The target was an archaeal Lrp/AsnC family transcriptional regulator.

Target sequence: MSADSSPAGRSYVLVEVEPGKEEYVIPQLRKMPNVTMVDFVHGDYDVVCVLEGPVRDVDRTVIEIRRIPYIRRTVTLTAFKARLK

Starting antibody Fv, numbered sequentially along each chain: VH: EVQLQESGPSLVKPSQTLSLTCSVTGDSVSRYQWSWIRKFPGNKLEYMGYINTVGSTGYHPSLKSRISITRDTSKNQYYLQLNSVTTEDTATYYCASSFYYVWGAGTTVTVSS VL: DIVLTQSPATLSVTPGDSVSLSCRASQSVLLFLHWYQQKSHESPRLLIKYANQLASGIPSRFSGSGSGTDFTLSINSVETEDFGMYFCQQDITDLQTFGGGTKLEIK

Folding the sequences together gives this model.
Amino acid sequence: MSADSSPAGRSYVLVEVEPGKEEYVIPQLRKMPNVTMVDFVHGDYDVVCVLEGPVRDVDRTVIEIRRIPYIRRTVTLTAFKARLK
Amino acid sequence: EVQLQESGPSLVKPSQTLSLTCSVTGDSVSRYQWSWIRKFPGNKLEYMGYINTVGSTGYHPSLKSRISITRDTSKNQYYLQLNSVTTEDTATYYCASSFYYVWGAGTTVTVSS
Amino acid sequence: DIVLTQSPATLSVTPGDSVSLSCRASQSVLLFLHWYQQKSHESPRLLIKYANQLASGIPSRFSGSGSGTDFTLSINSVETEDFGMYFCQQDITDLQTFGGGTKLEIK
């Protein structure tokens, strides 16, 4: 069985967590498939996860992320290369 | 469904290197964090270490000088090497998924002359 | 590192008895505590994840409770296939740890 033959995509999953419940959520996020980084952030969202892999695998993982208690909402941002002149 | 199967020698001589393979089916090894765990005679379990989704590792402090966990995503396998074994390394070795809480069948390794 | 202490070390019972097994953590693991059963010559089988969630395919006579540092695995009306070793596991940290186990044996 070989690894995925397409180039790995990058996605950012923005997570809003109930205030005061981040410590219940962060360890679970770090264990999620395809997750390569989990950071606290300031703003409308509380946590950013970096996921790497094909969109199909990322979508499967987002479903599992949404099942974690205390998560209010998620937004998935699929990365595309930006070209700079 | 993710499945794990250990393979390797059942007998290793003292001072040699124990090398085990975990073959993963049902999903890509690159997606998950994976572990090696062993059970000693007397039913004590020891978490040996892990390899994560980016290929970084963490090891039990008592093993850090002689353990290596690696992976080969093209073969969908990950590996344990334990150097300089002694009879105290006699155990049943398991590979395990950190996400699914699923263990392989285990392989018993005896370290003896 | 986080030490998990299981008690009792051995529990001798008659089928039909109800029992509770204890796991105490040296520091809070929140809900990141899982229970396994291991019978002779088998790999560990997940019973309970996240303190109280029954794993797929596990009979409802098994249940888990607790949070933080004190956790209990309960078996209502022990059946003959339930005899074996029971382990707790924490994974709040990257380097996981296990309890010393409780042996459930026939009286």
């Amino acid at each position: 069985m070989s690894a995925d033959s397409s180039p790995a995509g990058r996605s950012y999953v923005l997570v809003e967590v109930e205030p005061g419940k981040e410590e219940y959520v962060i360890p679970q996020l770090r264990k999620m498939p395809n997750v390569t980084m989990v950071d606290f952030v300031h703003g409308d969202y509380d946590v950013v996860c970096v996921l790497e892999g094909p969109v199909r695998d990322v979508d499967r993982t987002v479903i599992e992320i949404r099942r974690i208690p205390y998560i209010r909402r998620t937004v998935t941002l699929t990365a595309f290369k930006a070209r700079l002149k | 469904e993710v499945q794990l199967q250990e393979s390797g020698p059942s007998l290793v001589k003292p001072s040699q290197t124990l090398s085990l393979t975990c073959s993963v089916t049902g999903d890509s090894v690159s997606r998950y964090q994976w572990s090696w765990i062993r059970k000693f005679p007397g039913n004590k379990l020891e978490y040996m270490g892990y390899i994560n989704t980016v290929g970084s590792t963490g090891y039990h402090p008592s093993l850090k000088s002689r353990i290596s966990i690696t992976r080969d995503t093209s073969k969908n396998q990950y590996y344990l090497q334990l150097n300089s074994v002694t009879t105290e390394d006699t155990a049943t070795y398991y590979c395990a998924s950190s996400f699914y809480y699923v263990w392989g069948a285990g392989t018993t390794v005896t370290v003896s002359s | 590192d986080i030490v998990l202490t299981q008690s009792p070390a051995t529990l001798s019972v008659t089928p039909g008895d109800s029992v509770s097994l204890s796991c105490r953590a040296s520091q809070s693991v929140l809900l990141f505590l899982h229970w396994y059963q291991q019978k002779s010559h088998e790999s560990p089988r997940l019973l309970i994840k996240y303190a109280n969630q029954l794993a797929s395919g596990i009979p409802s006579r098994f249940s888990g409770s607790g949070s933080g540092t004190d956790f209990t695995l309960s078996i209502n009306s022990v059946e003959t296939e339930d005899f074996g070793m029971y382990f707790c596991q924490q994974d709040i940290t990257d380097l996981q740890t296990f309890g010393g186990g409780t042996k459930l044996e026939i009286k």

All structures and binding outcomes here came from computed predictions, not measurements.

## Step 1: heavy R31Y

In the model, heavy R31Y appeared to leave the antibody far worse at binding than the starting template. In CDR-H1, the arginine had packed against target P33, formed a salt bridge with D57, and hydrogen-bonded to N34 and T61. Tyrosine could not supply that charge or reproduce the network, which may explain why no reliable pose emerged.

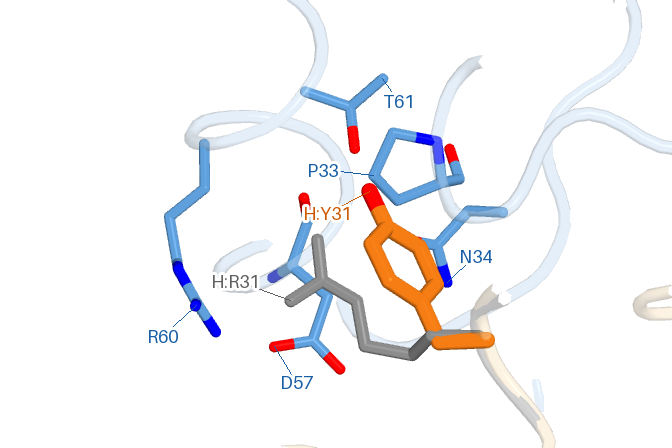
Heavy R31Y overlaid on the earlier pose near target P33, N34, D57, R60 and T61, with the old side chain gray, the new one orange and target residues blue. Each close-up shows one of several predicted models, with close polar atoms joined by dashes; some don't hold up in repeat predictions, and the text doesn't count them.

## Step 2: heavy T53M + F99K

With heavy T53M + F99K, binding was expected to fall sharply. Heavy T53, in CDR-H2, had hydrogen-bonded to the target's V35 backbone, while heavy F99, in CDR-H3, lay against target M32 and P33. The variant could not be placed confidently; either methionine's length or a charge beside that nonpolar patch could have been responsible.

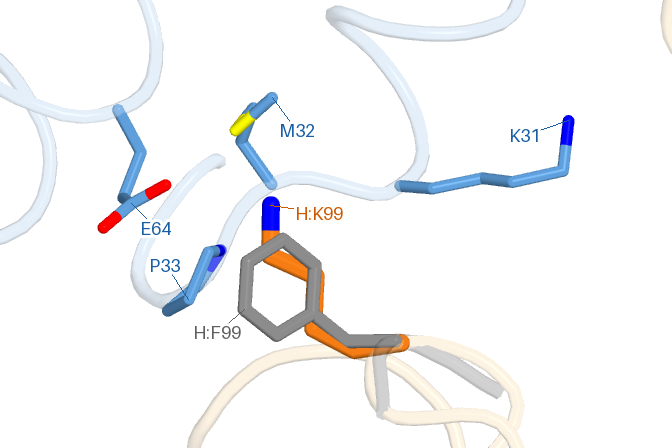
Heavy F99K overlaid on the earlier pose near target K31, M32, P33 and E64.

## Step 3: heavy V54T + light Y50Q

The heavy V54T + light Y50Q variant was predicted to bind about as well as the template, which was kept. Threonine, shaped much like valine, still rested on target T36. In CDR-L2, glutamine traded the tyrosine's packing on target Q28 for a hydrogen bond, apparently an even exchange.

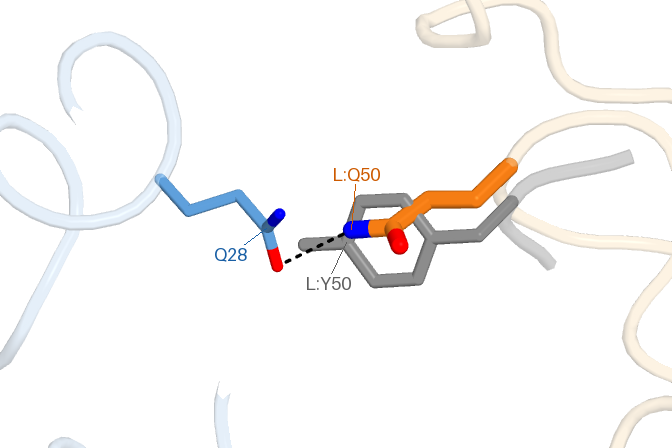
Light Y50Q beside target Q28.

## Step 4: heavy T53S + Y100L

Heavy T53S + Y100L was probably a weaker binder, by the calculation. Serine lost the bond to target V35 and only grazed that loop, perhaps for want of threonine's methyl group. Heavy R31 also gave up packing on target N34 and met R60. Neither residue at heavy 100 made steady target contact.

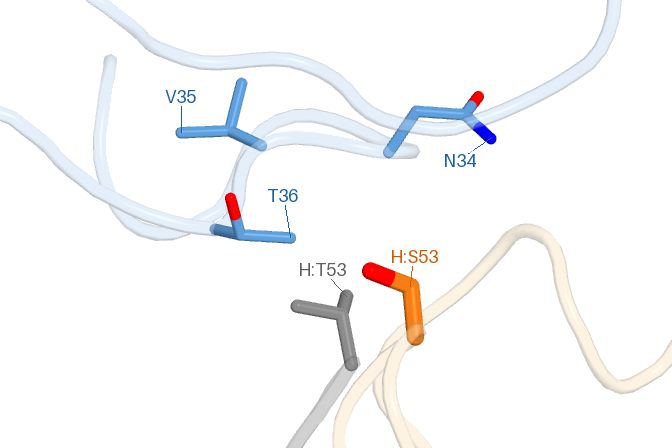
Heavy T53S beside target N34, V35 and T36.

## Step 5: heavy T53V

Heavy T53V appeared to improve modelled binding and became the template. Valine gave up the hydrogen bond to target V35 and packed against N34 instead. That bond was therefore dispensable, and a snug fit against the loop seemed to more than repay it.

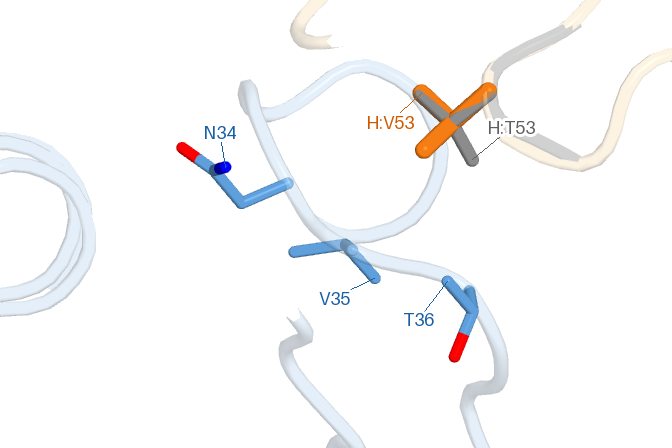
Heavy T53V beside target N34, V35 and T36.

## Step 6: heavy Y32D + F99D

For heavy Y32D + F99D, expected binding dropped far below the template's, with no dependable pose. Both rings had covered target P33, and heavy F99 also reached target M32 and E64. Two carboxylates were plausibly costly to bury against nonpolar side chains, especially near a glutamate.

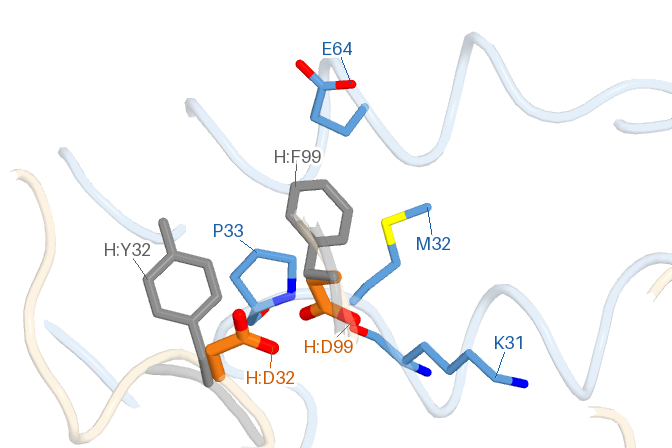
Heavy F99D + Y32D overlaid on the earlier pose near target K31, M32, P33 and E64.

## Step 7: heavy R31K

The heavy R31K variant was predicted to bind far worse. Lysine kept the salt bridge to target D57 and the backbone pairing with N34, but lost the packing on P33 and the other hydrogen bonds to N34, D57 and T61. Heavy D27 also lost its salt bridge to target R60. Charge alone seemed insufficient: the site apparently needed arginine's flat guanidinium group and its several donors.

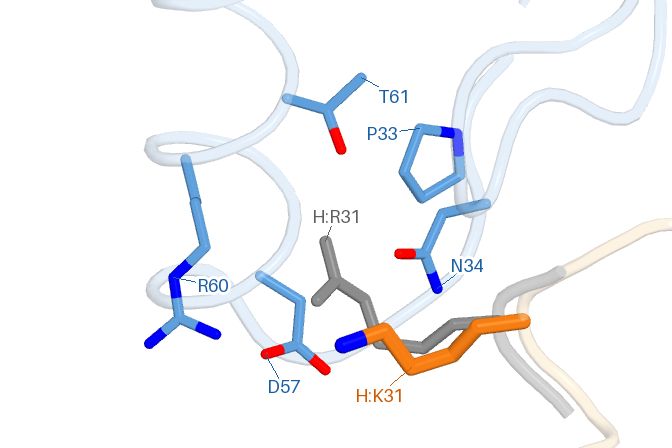
Heavy R31K among target P33, N34, D57, R60 and T61.

## Step 8: heavy Y100L + light T93N

Heavy Y100L + light T93N was computed to be a better binder and became the template. The leucine made no steady contact, and the CDR-L3 asparagine only brushed target K31, but the pose shifted. Heavy Q33 met target K31, while CDR-L1 exchanged some packing on target E23, Y24 and P27 for P69 and Y70. The gain may have come from this reseating, though neither mutation could be credited alone.

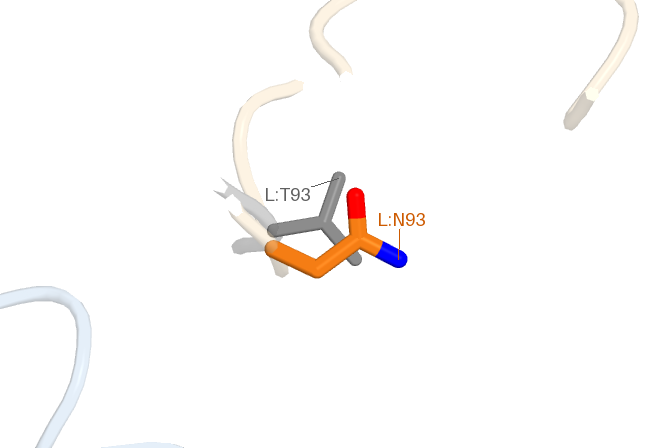
Light T93N with the old binder overlaid on the new pose, and no target residue near enough to draw.

## Step 9: light Y50F + N93D

In the model, light Y50F + N93D left binding far weaker and the pose unresolved. Light Y50 had by now settled against target R67, I68 and P69. Phenylalanine removed only its hydroxyl, and aspartate added a charge near target K31, so the earlier contacts did not explain so large a loss.

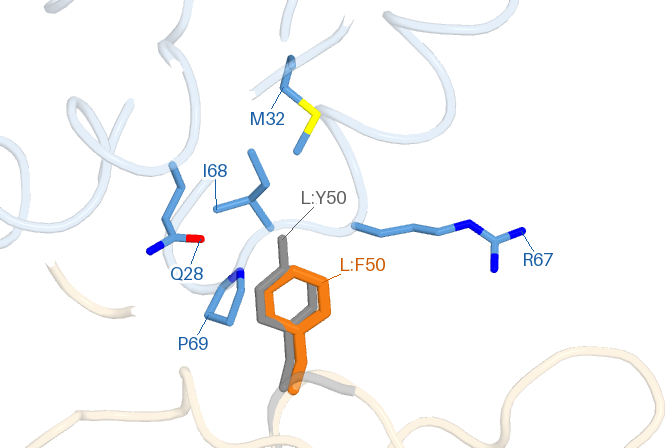
Light Y50F overlaid on the earlier pose near target Q28, M32, R67, I68 and P69.

## Step 10: light L31P + D91N

With light L31P + D91N, binding was expected to decrease. Proline still packed on target P69 and Y70. Asparagine kept the backbone hydrogen bonds with target Q28 and K31 but lost the salt bridge to K31, and heavy R31 slipped off target P33. The missing charge was a likely cause, although proline may also have strained CDR-L1.

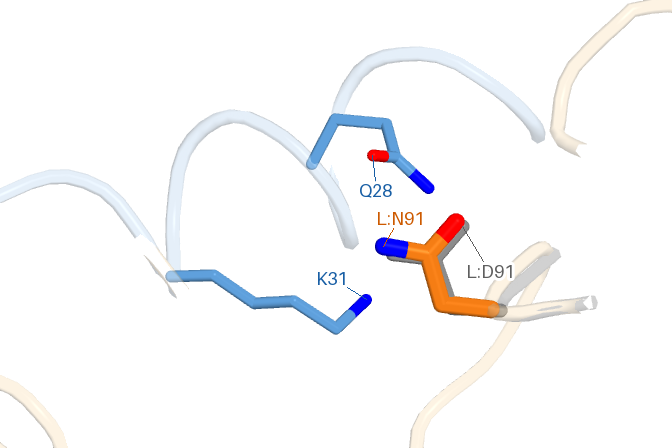
Light D91N beside target Q28 and K31.

## Step 11: heavy F99I + light F32I

The heavy F99I + light F32I variant bound less well in the prediction. Heavy I99 kept target M32 and P33 but no longer reached E64. Light I32 kept target Q28 and P69 but lost Y24 and Y70. New contacts from light D91 and N93 to target K31 did not compensate, perhaps because isoleucine could not bridge the two tyrosines as the ring had.

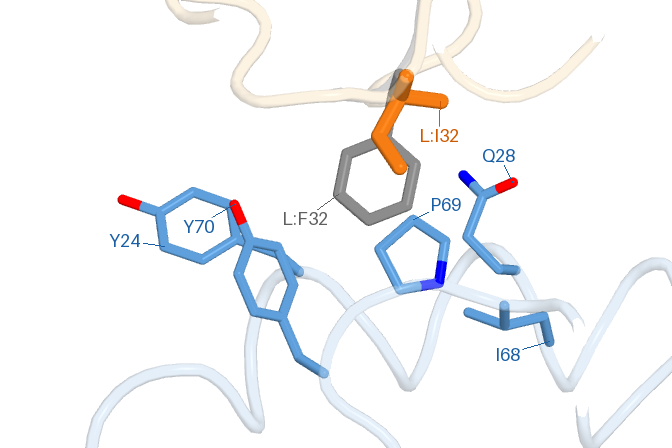
Light F32I among target Y24, Q28, I68, P69 and Y70.

## Step 12: heavy Y32Q + V53T

Heavy Y32Q + V53T was modelled as a much poorer binder, without a trustworthy pose. It removed the ring lying on target P33 and reversed the valine gain at target N34. Since threonine had supported a pose earlier, suspicion fell mainly on losing the tyrosine, whose face suited proline.

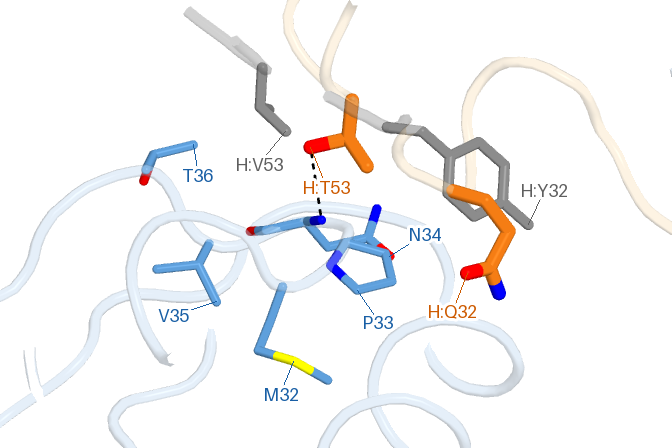
Heavy V53T + Y32Q near target M32, P33, N34, V35 and T36.

## Step 13: heavy V53N + light L95I

Heavy V53N + light L95I appeared to leave predicted binding level, and the template stood. Asparagine replaced packing on target N34 with hydrogen bonds to the M32 and V35 backbone, while heavy R31 lost its packing on target P33. Light 95 made no steady contact either way. Heavy 53 thus seemed able to engage this loop through either packing or well-placed polar bonds.

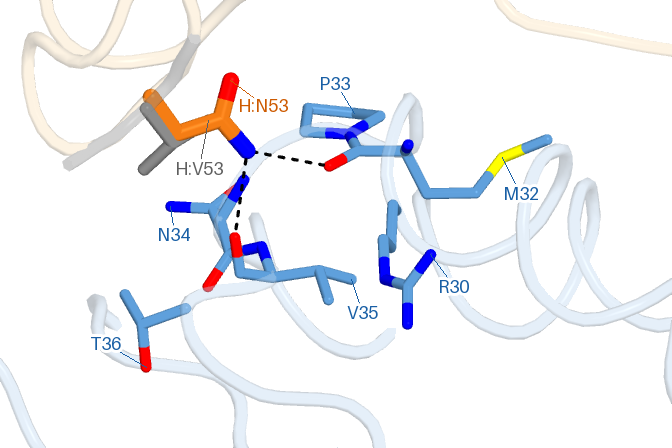
Heavy V53N beside target R30, M32, P33, N34, V35 and T36.

## Step 14: heavy F99G + light A55E

With heavy F99G + light A55E, binding was expected to increase, and this became the template. Glycine surrendered the packing on target M32, P33 and E64 and scarcely reached K31, while light 55 made no steady contact before or after. The contacts did not explain the gain. Extra room or flexibility in CDR-H3 was one possibility, a longer-range effect of the glutamate another.

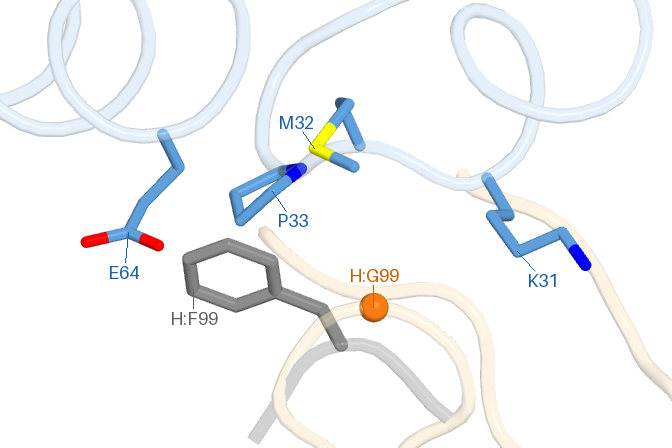
Heavy F99G near target K31, M32, P33 and E64.

## Step 15: light Y50T

The light Y50T variant was predicted to bind worse. Threonine held only target P69, losing R67 and I68, and light F32 came off target Y24. In this pose, the position seemed to need a side chain large enough to span that target loop.

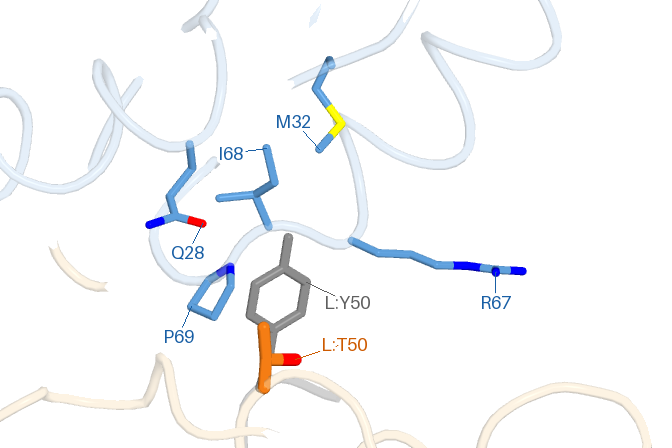
Light Y50T near target Q28, M32, R67, I68 and P69.

## Step 16: heavy G99F + light L30F

Heavy G99F + light L30F was, by prediction, a weaker binder. The restored heavy-chain ring packed on target Q28, K31 and M32 rather than returning to P33. Light F30 added target K21 to its Y24 and Y70 contacts, and light Y50 gained a hydrogen bond to target Q28. These additions did not explain the decline, though either ring might have crowded the interface.

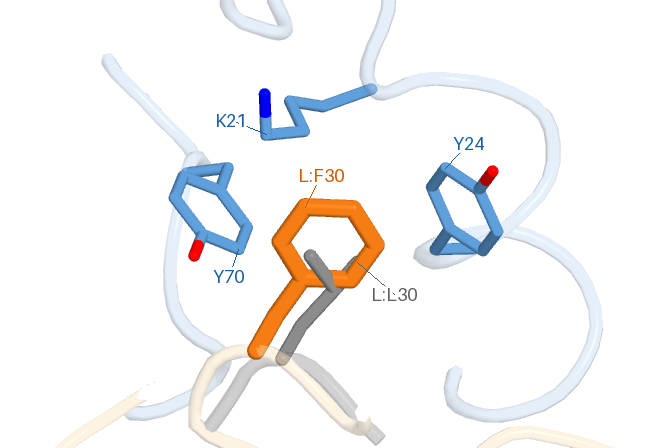
Light L30F beside target K21, Y24 and Y70.

## What the predictions favored

The best design came from step 14 and carried heavy T53V + F99G + Y100L and light A55E + T93N. It had a confidently modelled interface and was predicted to bind far better than the start.

Final sequence: VH: EVQLQESGPSLVKPSQTLSLTCSVTGDSVSRYQWSWIRKFPGNKLEYMGYINVVGSTGYHPSLKSRISITRDTSKNQYYLQLNSVTTEDTATYYCASSGLYVWGAGTTVTVSS VL: DIVLTQSPATLSVTPGDSVSLSCRASQSVLLFLHWYQQKSHESPRLLIKYANQLESGIPSRFSGSGSGTDFTLSINSVETEDFGMYFCQQDINDLQTFGGGTKLEIK

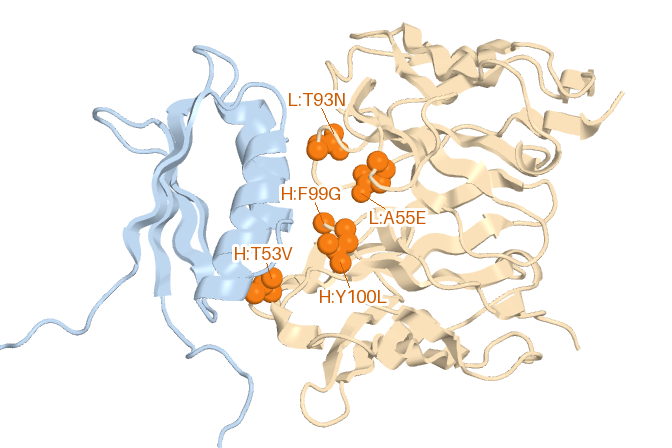
The final complex, with the target pale blue, the binder pale orange and side chains differing from the start as orange spheres.

On the heavy side, the predictions favored arginine at 31, engaging target P33, N34 and D57, with heavy D27 pairing with target R60. They favored tyrosine at heavy 32 over target P33, and valine, or apparently asparagine, at heavy 53 against the target's N34 loop. Glycine did well at heavy 99, though only tested alongside light A55E.

On the light side, they favored nonpolar side chains at 30 to 32, notably the F32 ring, across target Y24, P69 and Y70. Tyrosine at light 50 covered target R67 to P69, while light D91 and K49 supplied countercharges to target K31 and E64, respectively.

The changes to avoid were replacing heavy R31, even with lysine, and shrinking light Y50 to threonine. On the weaker evidence of paired mutations, the predictions also disfavored charges beside target M32 and P33, neutralizing light D91, and removing the rings of heavy Y32 or light F32.